The target was a carrier domain-containing protein from Actinomycetes. Its site was a patch of helices and adjoining loops where hydrophobic side chains lay beside small polar ones, and the binder was a nanobody.

Target sequence: MTHPDPAPRPELVALVRQAWAEVLDTDEDAVPLETGFFEAGGNSMLLVLLGDVLGDTAGTPLDPVELFQHSTVRAQAGLLAEVEQGAQPHA

Starting nanobody: QVQLVESGGGLVQAGGSLRLSCAASGFTNNDYDGYWYRQAPGKEREWVAAIIFLFGLAEYADSVKGRFTISRDNAKNTVYLQMNSLKPEDTAVYYCYVQGEGDYWGQGTQVTVSA

The predicted pose of the binder on its target:
Amino acid sequence: MTHPDPAPRPELVALVRQAWAEVLDTDEDAVPLETGFFEAGGNSMLLVLLGDVLGDTAGTPLDPVELFQHSTVRAQAGLLAEVEQGAQPHA
Amino acid sequence: QVQLVESGGGLVQAGGSLRLSCAASGFTNNDYDGYWYRQAPGKEREWVAAIIFLFGLAEYADSVKGRFTISRDNAKNTVYLQMNSLKPEDTAVYYCYVQGEGDYWGQGTQVTVSA
């Protein structure tokens, strides 16, 4: 139940997509929504940076393991929705 | 300096298995991510799998999930790709790519899967 199947709110998707664009140094329009971070050109150091960028946006630290497990823009938007509601992501 | 040598490719019948190795030399530590890519004739190079040093976790392209396993042996500085249930569509040159202190590509190893 902590992983909603419905599409996350467009504003959260846009937030994550923008963070990916910054981290991958590319245009936001070029960031895929359903492609995994490592397939899209990510690596371990960029994953840590992505966690810092998203954590600053969300106002709370994000665990790089959770970002790895939610590998797409849409999946990470879902993770942010859980954090926004004050719920702790399940370990 | 840093060099990657792929091995283990060859000709195999559909349904068969191969294990690719990517021996890395010249690295000063184990802080590198390992990747396998492949390129079939006339097609773009495509990502197959990654294993990251940060957590030792692996990710796979949808086309190979459940059939391929990427792994690493830090003592040998070697990244592996175990390929099971091979299909003719898996025929390609497979490239090892390592990213850490720099970006390094191997020379590629041919995998040919016959019907």
């Amino acid at each position: 139940m902590t992983h909603p199947d419905p599409a996350p709110r467009p504003e959260l998707v846009a937030l994550v997509r923008q963070a990916w664009a910054e981290v991958l140094d590319t245009d936001e329009d070029a960031v895929p929504l359903e492609t995994g971070f490592f397939e899209a050109g990510g690596n371990s150091m960029l994953l840590v940076l992505l966690g810092d960028v998203l954590g600053d946006t969300a106002g709370t630290p994000l665990d790089p393991v959770e970002l790895f497990q939610h590998s797409t823009v849409r999946a990470q938007a879902g993770l942010l929705a859980e954090v926004e509601q004050g719920a702790q992501p399940h370990a | 300096q840093v060099q990657l040598v792929e091995s283990g490719g060859g000709l195999v019948q559909a349904g068969g298995s191969l294990r690719l190795s990517c021996a890395a030399s010249g690295f000063t530590n184990n802080d590198y991510d390992g990747y396998w890519y492949r390129q079939a004739p006339g097609k773009e190079r495509e990502w197959v799998a990654a294993i990251i040093f940060l957590f030792g976790l692996a990710e796979y392209a949808d086309s190979v999930k459940g059939r391929f396993t990427i792994s690493r042996d830090n003592a040998k500085n070697t990244v592996y790709l175990q390929m099971n249930s091979l299909k003719p569509e898996d025929t390609a040159v497979y490239y090892c790519y390592v990213q850490g202190e720099g970006d390094y590509w191997g020379q590629g190893t041919q995998v040919t899967v016959s019907a």

Residues are numbered sequentially along each chain, without an antibody numbering scheme. All structures and outcomes here were computed, so they are plausible predictions that no measurement has confirmed.

At the start, the nanobody's CDR2 lay across the target's Phe38, Ser44, Pro64, Val65 and Phe68, and reached Ser71. CDR1 made hydrogen bonds to the target's Gly42 and Ser44, Gln99 in CDR3 bonded to its Asn43, and framework Trp47 rested against its Glu39. Each trial made one or more swaps in the incumbent, the best nanobody so far, and was judged against it.

The first trial changed glutamate 59 to tryptophan in CDR2, and predicted binding was weaker. The glutamate had formed a hydrogen bond with the target's Ser71, whereas the variant could not be placed reliably on the target. A bulky indole cannot accept a hydrogen bond as a carboxylate does, and it may also have crowded the site.

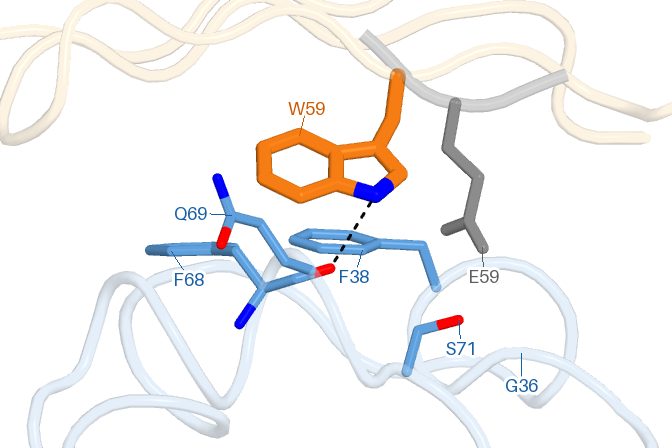
Glutamate 59 to tryptophan near the target's Phe38, Phe68 and Ser71, with the old side chain gray, the new one orange and target residues blue. Each close-up shows one of several predicted models, with close polar atoms joined by dashes; the discussion ignores those that don't recur across predictions.

Swapping leucine 57 to isoleucine, also in CDR2, was predicted to be deleterious. The leucine had rested against the target's Phe68, and the variant's position was uncertain. The two side chains are the same size, so shape was the likelier problem: isoleucine branches closer to the backbone.

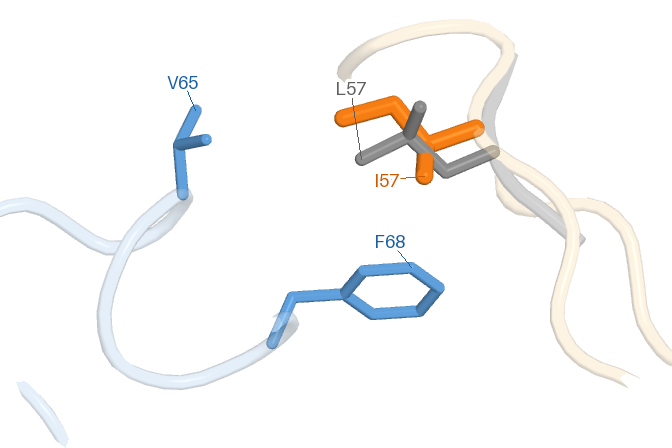
Leucine 57 to isoleucine, with the target's Val65 and Phe68.

Changing phenylalanine 55 to tyrosine in CDR2 was predicted to be neutral, and the incumbent stayed. The phenylalanine had lain against the target's Pro64 and Val65, while the tyrosine only grazed Pro64. Loosening this contact at little cost suggested that the original ring had contributed modestly.

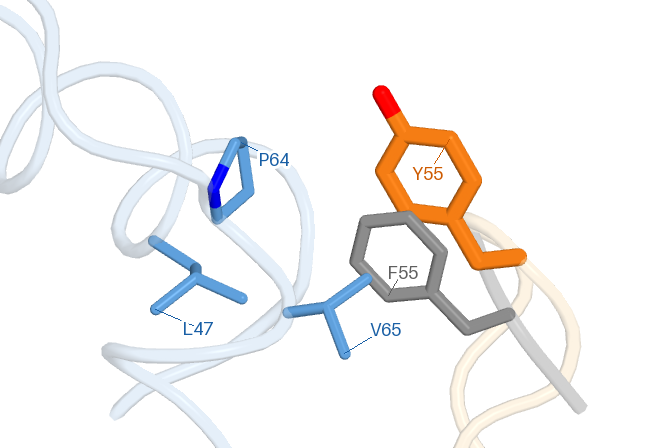
Phenylalanine 55 to tyrosine beside the target's Leu47, Pro64 and Val65.

With phenylalanine 55 to arginine, predicted affinity was again about level, and the swap was not kept. Arginine retained the contact with the target's Val65, plausibly through the hydrocarbon part of its side chain, but lost Pro64. Elsewhere, the nanobody's Tyr35 came against the target's Phe38. An aromatic ring appeared dispensable at position 55.

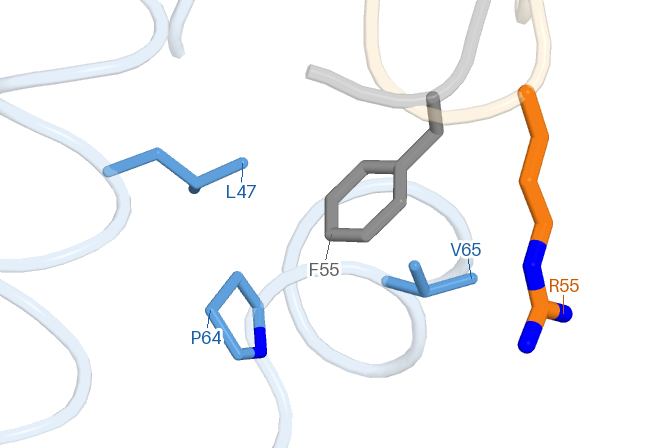
Phenylalanine 55 to arginine, shown with the target's Leu47, Pro64 and Val65.

Next came leucine 54 to alanine in CDR2, and predicted affinity fell. The leucine had only brushed the target's Ser44 and Val48, yet without it no dependable complex emerged. Such light contacts did not readily explain the loss, although the larger side chain may have shielded the edge of the interface or supported the loop.

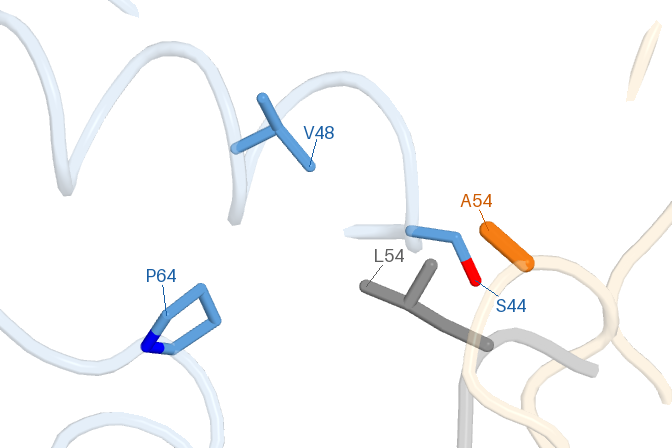
Leucine 54 to alanine near the target's Ser44, Val48 and Pro64.

Leucine 57 to valine gave weaker predicted binding. The leucine's contact with the target's Phe68 gave way to an uncertain arrangement, as it had with isoleucine. Both replacements branch at the beta carbon, which hinted that this part of CDR2 disfavored bulk next to the backbone.

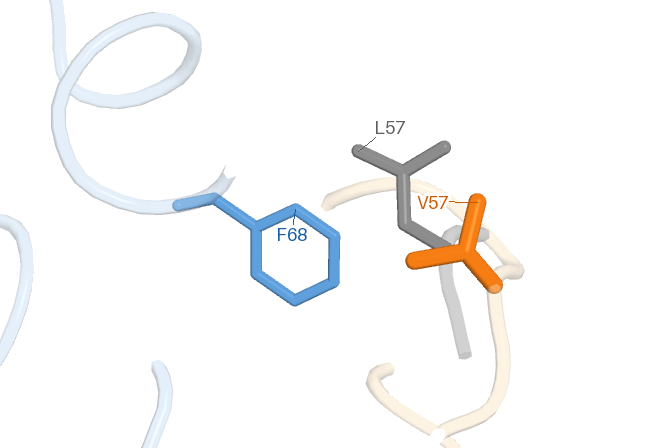
Leucine 57 to valine opposite the target's Phe68.

In CDR1, aspartate 33 to histidine was predicted to be deleterious. The aspartate had sat against the target's Ser44, hydrogen bonding to both its backbone and its side chain, and the variant had no trustworthy placement. A compact carboxylate suits a backbone amide and a neighboring hydroxyl, a geometry that the larger imidazole probably could not reproduce.

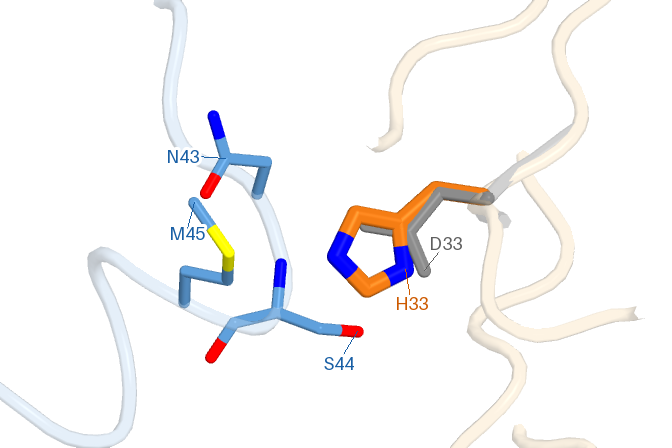
Aspartate 33 to histidine, overlaid on the earlier design's pose, with the target's Asn43, Ser44 and Met45.

Predicted affinity fell when the swap was isoleucine 52 to tryptophan in CDR2. The isoleucine had fitted against the target's Phe38 and Phe68, while the variant's binding mode was unresolved. Tryptophan is also hydrophobic, but it was probably too large for the space beside those rings.

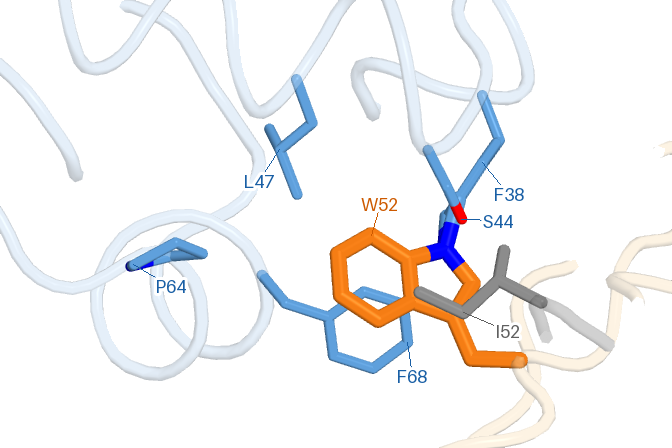
Isoleucine 52 to tryptophan among the target's Phe38, Ser44, Leu47 and Phe68.

The following trial combined aspartate 33 to leucine, isoleucine 52 to serine and leucine 54 to glutamine, and predicted binding was weaker. The swaps removed the carboxylate bonded to the target's Ser44 and put polar groups where hydrocarbon had met Phe38 and Phe68 and skimmed Val48. The complex became uncertain, and the blame could not be divided among them.

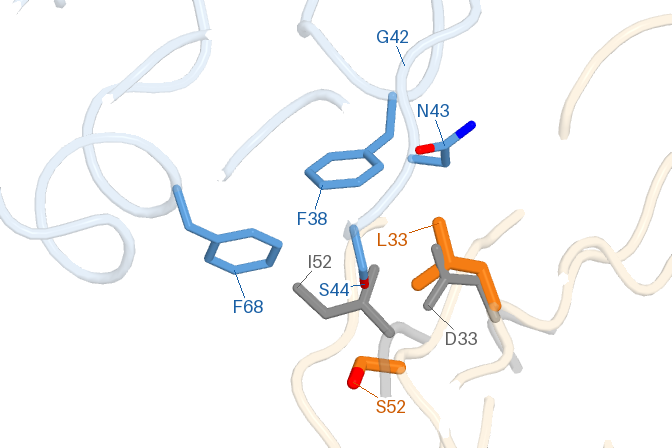
Aspartate 33 to leucine and isoleucine 52 to serine, overlaid on the earlier design's pose, with the target's Phe38, Ser44 and Phe68.

Alanine 58 to leucine, in CDR2, lowered predicted affinity. The alanine had made only glancing contact with the target's Phe68, and the variant could not be positioned with confidence. The contacts offered no clear explanation, though the added bulk may have disturbed the loop.

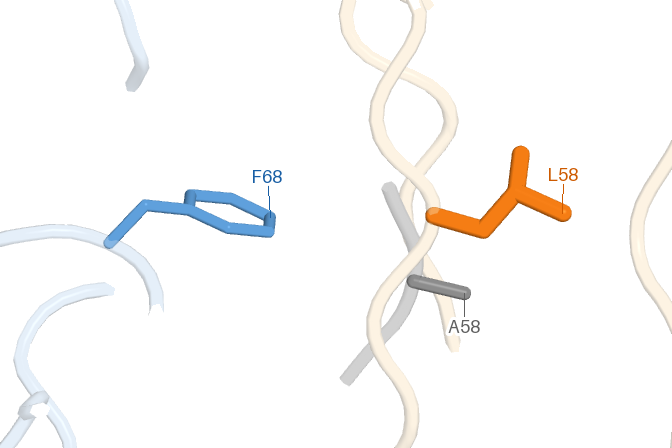
Alanine 58 to leucine near the target's Phe68.

Together, tyrosine 35 to leucine, isoleucine 52 to leucine and glutamine 99 to arginine were predicted to be deleterious. Tyr35 in CDR1 had bonded to the backbone of the target's Gly42, Ile52 had met Phe38 and Phe68, and Gln99 had bonded to Asn43. No reliable complex remained. Leucine cannot replace a tyrosine's hydroxyl, but with all three CDRs altered, no single cause could be identified.

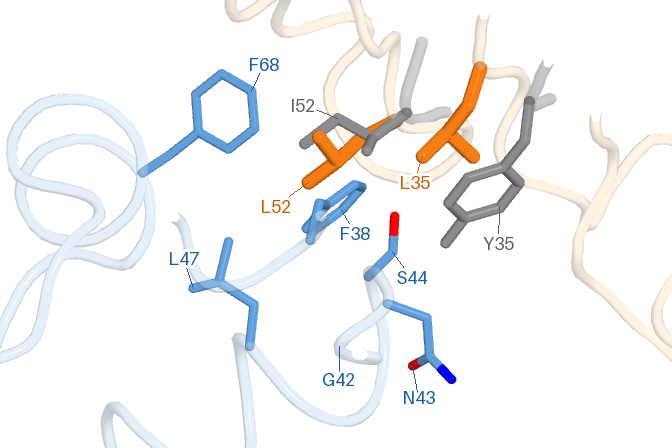
Isoleucine 52 to leucine and tyrosine 35 to leucine, with the target's Phe38, Gly42, Asn43 and Phe68.

Another trial joined phenylalanine 53 to serine, leucine 57 to aspartate and glutamate 59 to glutamine, all in CDR2. Predicted binding was stronger, and this design became the incumbent. Ser53 hydrogen bonded to the target's Ser44, which the phenylalanine had simply leaned on, and Asp57 kept the contact with Phe68. Gln59 gave up the bond to Ser71, instead lying against Phe68 and bonding to its backbone. Unlike glutamate, glutamine can donate a hydrogen bond to a backbone carbonyl, which may explain the shift.

Nearby, the backbone of the nanobody's Leu54 gained a bond to the target's Ser44, and Phe55 reached Leu47 and Phe68. The loop seemed to have settled more closely, though this trial could not show which swap was responsible.

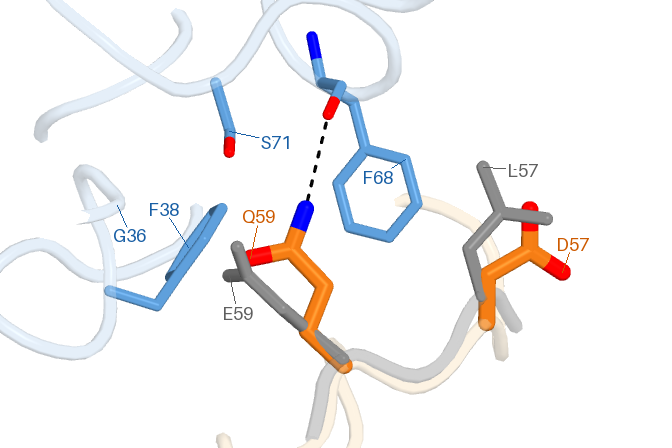
Glutamate 59 to glutamine and leucine 57 to aspartate, with the target's Phe38, Phe68 and Ser71.

Returning serine 53 to phenylalanine raised predicted affinity, and the swap was carried forward. Where the serine had bonded to the target's Ser44, the phenylalanine did so through its backbone and also lay against Ser44 and Met45, probably covering more surface. The incumbent now differed from the start only by Asp57 and Gln59, so the earlier gain belonged to that pair, whose separate contributions remained unknown.

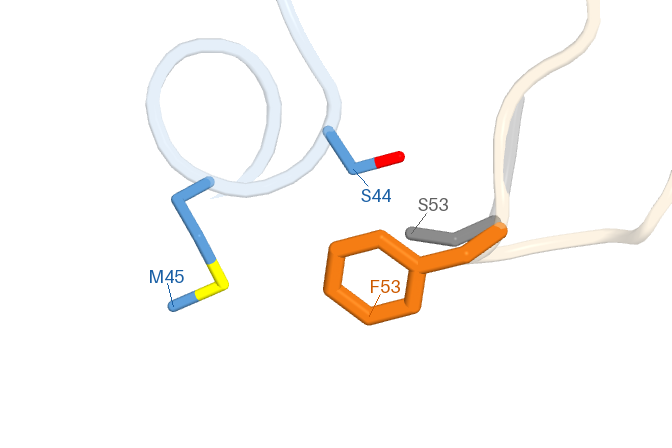
Serine 53 to phenylalanine beside the target's Ser44 and Met45.

With aspartate 33 to alanine, tyrosine 35 to tryptophan and isoleucine 52 to glutamine, predicted binding was far weaker. The original residues had bonded to the target's Ser44 and Gly42 and fitted against Phe38 and Phe68, and the variant found no credible placement. Disturbing polar and hydrophobic contacts together probably left too little to orient the nanobody.

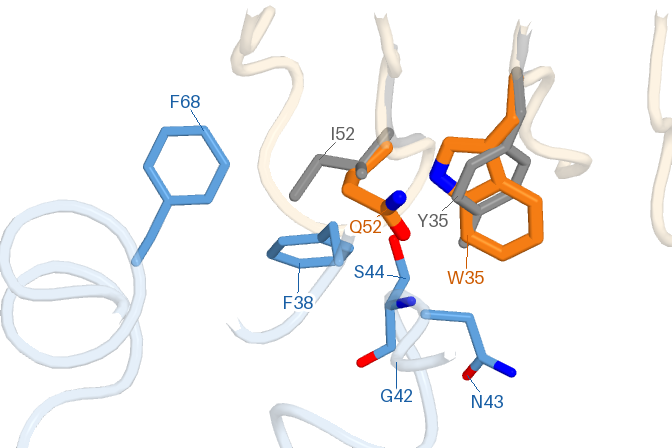
Tyrosine 35 to tryptophan and isoleucine 52 to glutamine, overlaid on the earlier design's pose, with the target's Phe38, Gly42 and Phe68.

Predicted affinity fell sharply for the combination of leucine 54 to tryptophan, phenylalanine 55 to histidine and aspartate 57 to proline. In the incumbent, these positions had spanned the target's Ser44, Leu47, Val48, Pro64, Val65 and Phe68, but the variant's contacts could not be trusted. Extra bulk, a more polar ring and a constrained backbone were all possible causes.

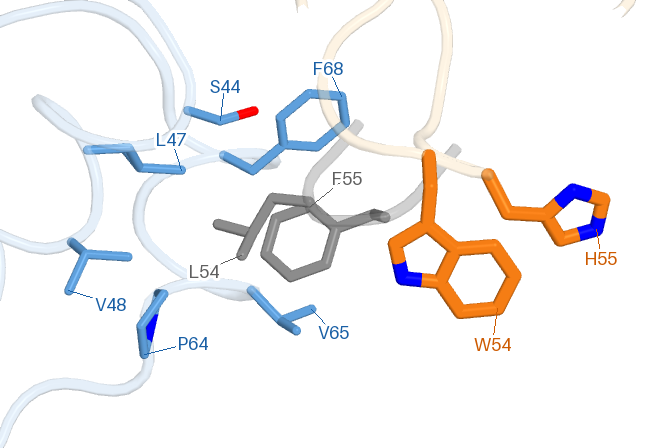
Leucine 54 to tryptophan and phenylalanine 55 to histidine, overlaid on the earlier design's pose, with the target's Leu47, Val48, Pro64 and Phe68.

Glutamine 59 to tyrosine was predicted to be strongly deleterious. The glutamine had hugged the target's Phe68 and bonded to its backbone, whereas the tyrosine left the complex poorly defined. Taken with the earlier tryptophan, this suggested that position 59 suited a slim, flexible polar side chain better than a ring.

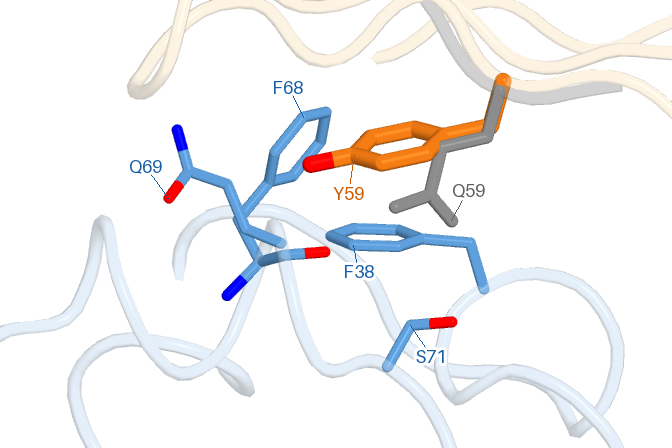
Glutamine 59 to tyrosine, overlaid on the earlier design's pose, with the target's Phe38, Phe68 and Ser71.

Changing isoleucine 52 to glutamate weakened predicted binding. The glutamate still touched the target's Phe38 and Phe68, and the nanobody's Tyr35 and Ala50 gained contact with Phe38. However, Leu54 lost its backbone bond to the target's Ser44 and its contact with Val48, and Phe55 lost Leu47. A charge beside aromatic rings is costly to bury, and accommodating it may have displaced the tip of CDR2.

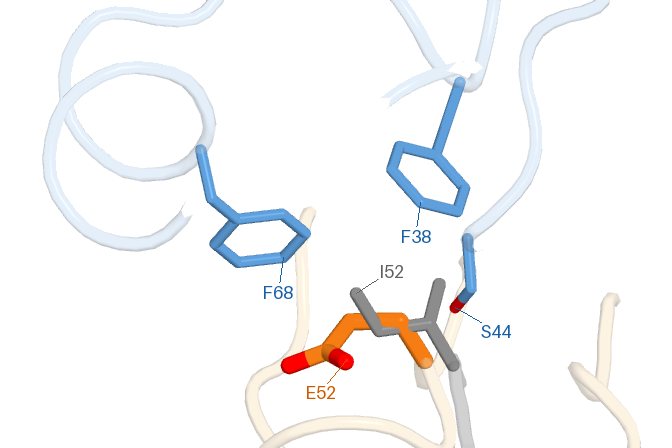
Isoleucine 52 to glutamate, with the target's Phe38, Ser44 and Phe68.

Phenylalanine 55 to isoleucine made predicted binding far stronger, and the variant replaced the incumbent. Isoleucine met the same target residues as the ring had: Leu47, Pro64, Val65 and Phe68. The differences lay in its neighbors, as Ile52 reached the target's Ser44, Leu54 reached Leu47 and Gln59 reached Phe38, while Phe53 lost Met45. The smaller aliphatic side chain probably let the whole loop sit closer.

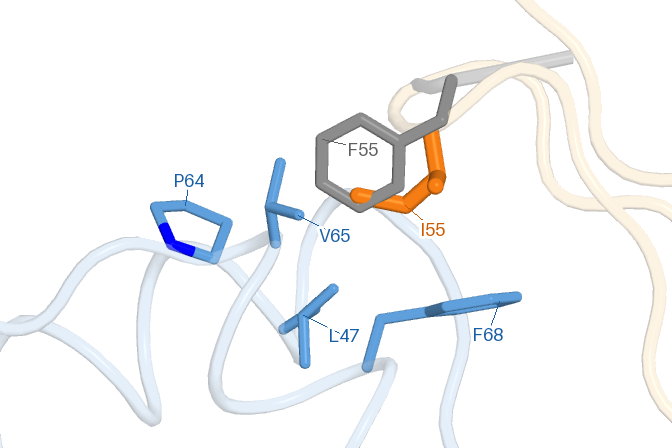
Phenylalanine 55 to isoleucine against the target's Leu47, Pro64, Val65 and Phe68.

That design was the best overall, carrying phenylalanine 55 to isoleucine, leucine 57 to aspartate and glutamate 59 to glutamine. Its predicted binding was far stronger than the starting nanobody's, and its interface was modelled with confidence.

Final nanobody: QVQLVESGGGLVQAGGSLRLSCAASGFTNNDYDGYWYRQAPGKEREWVAAIIFLIGDAQYADSVKGRFTISRDNAKNTVYLQMNSLKPEDTAVYYCYVQGEGDYWGQGTQVTVSA

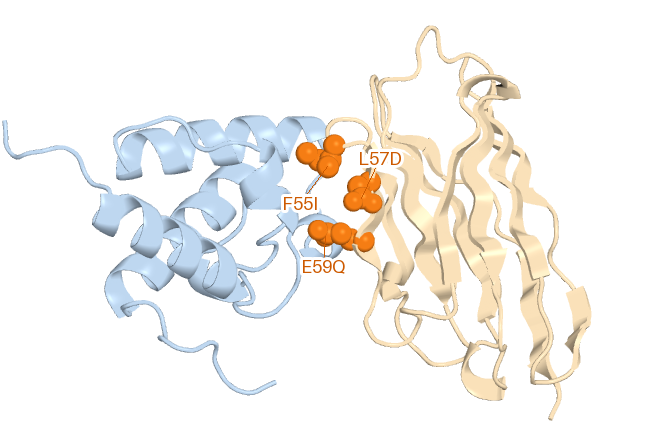
The whole final complex, with the target pale blue, the nanobody pale orange and the side chains that differ from the start shown as orange spheres.

For this target, the predictions favored a close-fitting CDR2 over the hydrophobic surface formed by Phe38, Leu47, Val48, Pro64, Val65 and Phe68. On the nanobody, that meant aliphatic side chains at Ile52, Leu54 and Ile55, with Phe53 preferred to serine against the target's Ser44. Beside the target's Phe68, they favored Asp57 paired with Gln59, whose amide could bond to the backbone.

The favored designs also kept their polar anchors: Asp33 to the target's Ser44, Tyr35 to Gly42 and Gln99 to Asn43. Of these, only Asp33 was tested alone, and the framework contact from Trp47 to the target's Glu39 was never varied. The predictions argued against histidine at nanobody position 33, great bulk or a negative charge at 52, trimming 54 to alanine, beta branching at 57, enlarging 58 to leucine and aromatic rings at 59.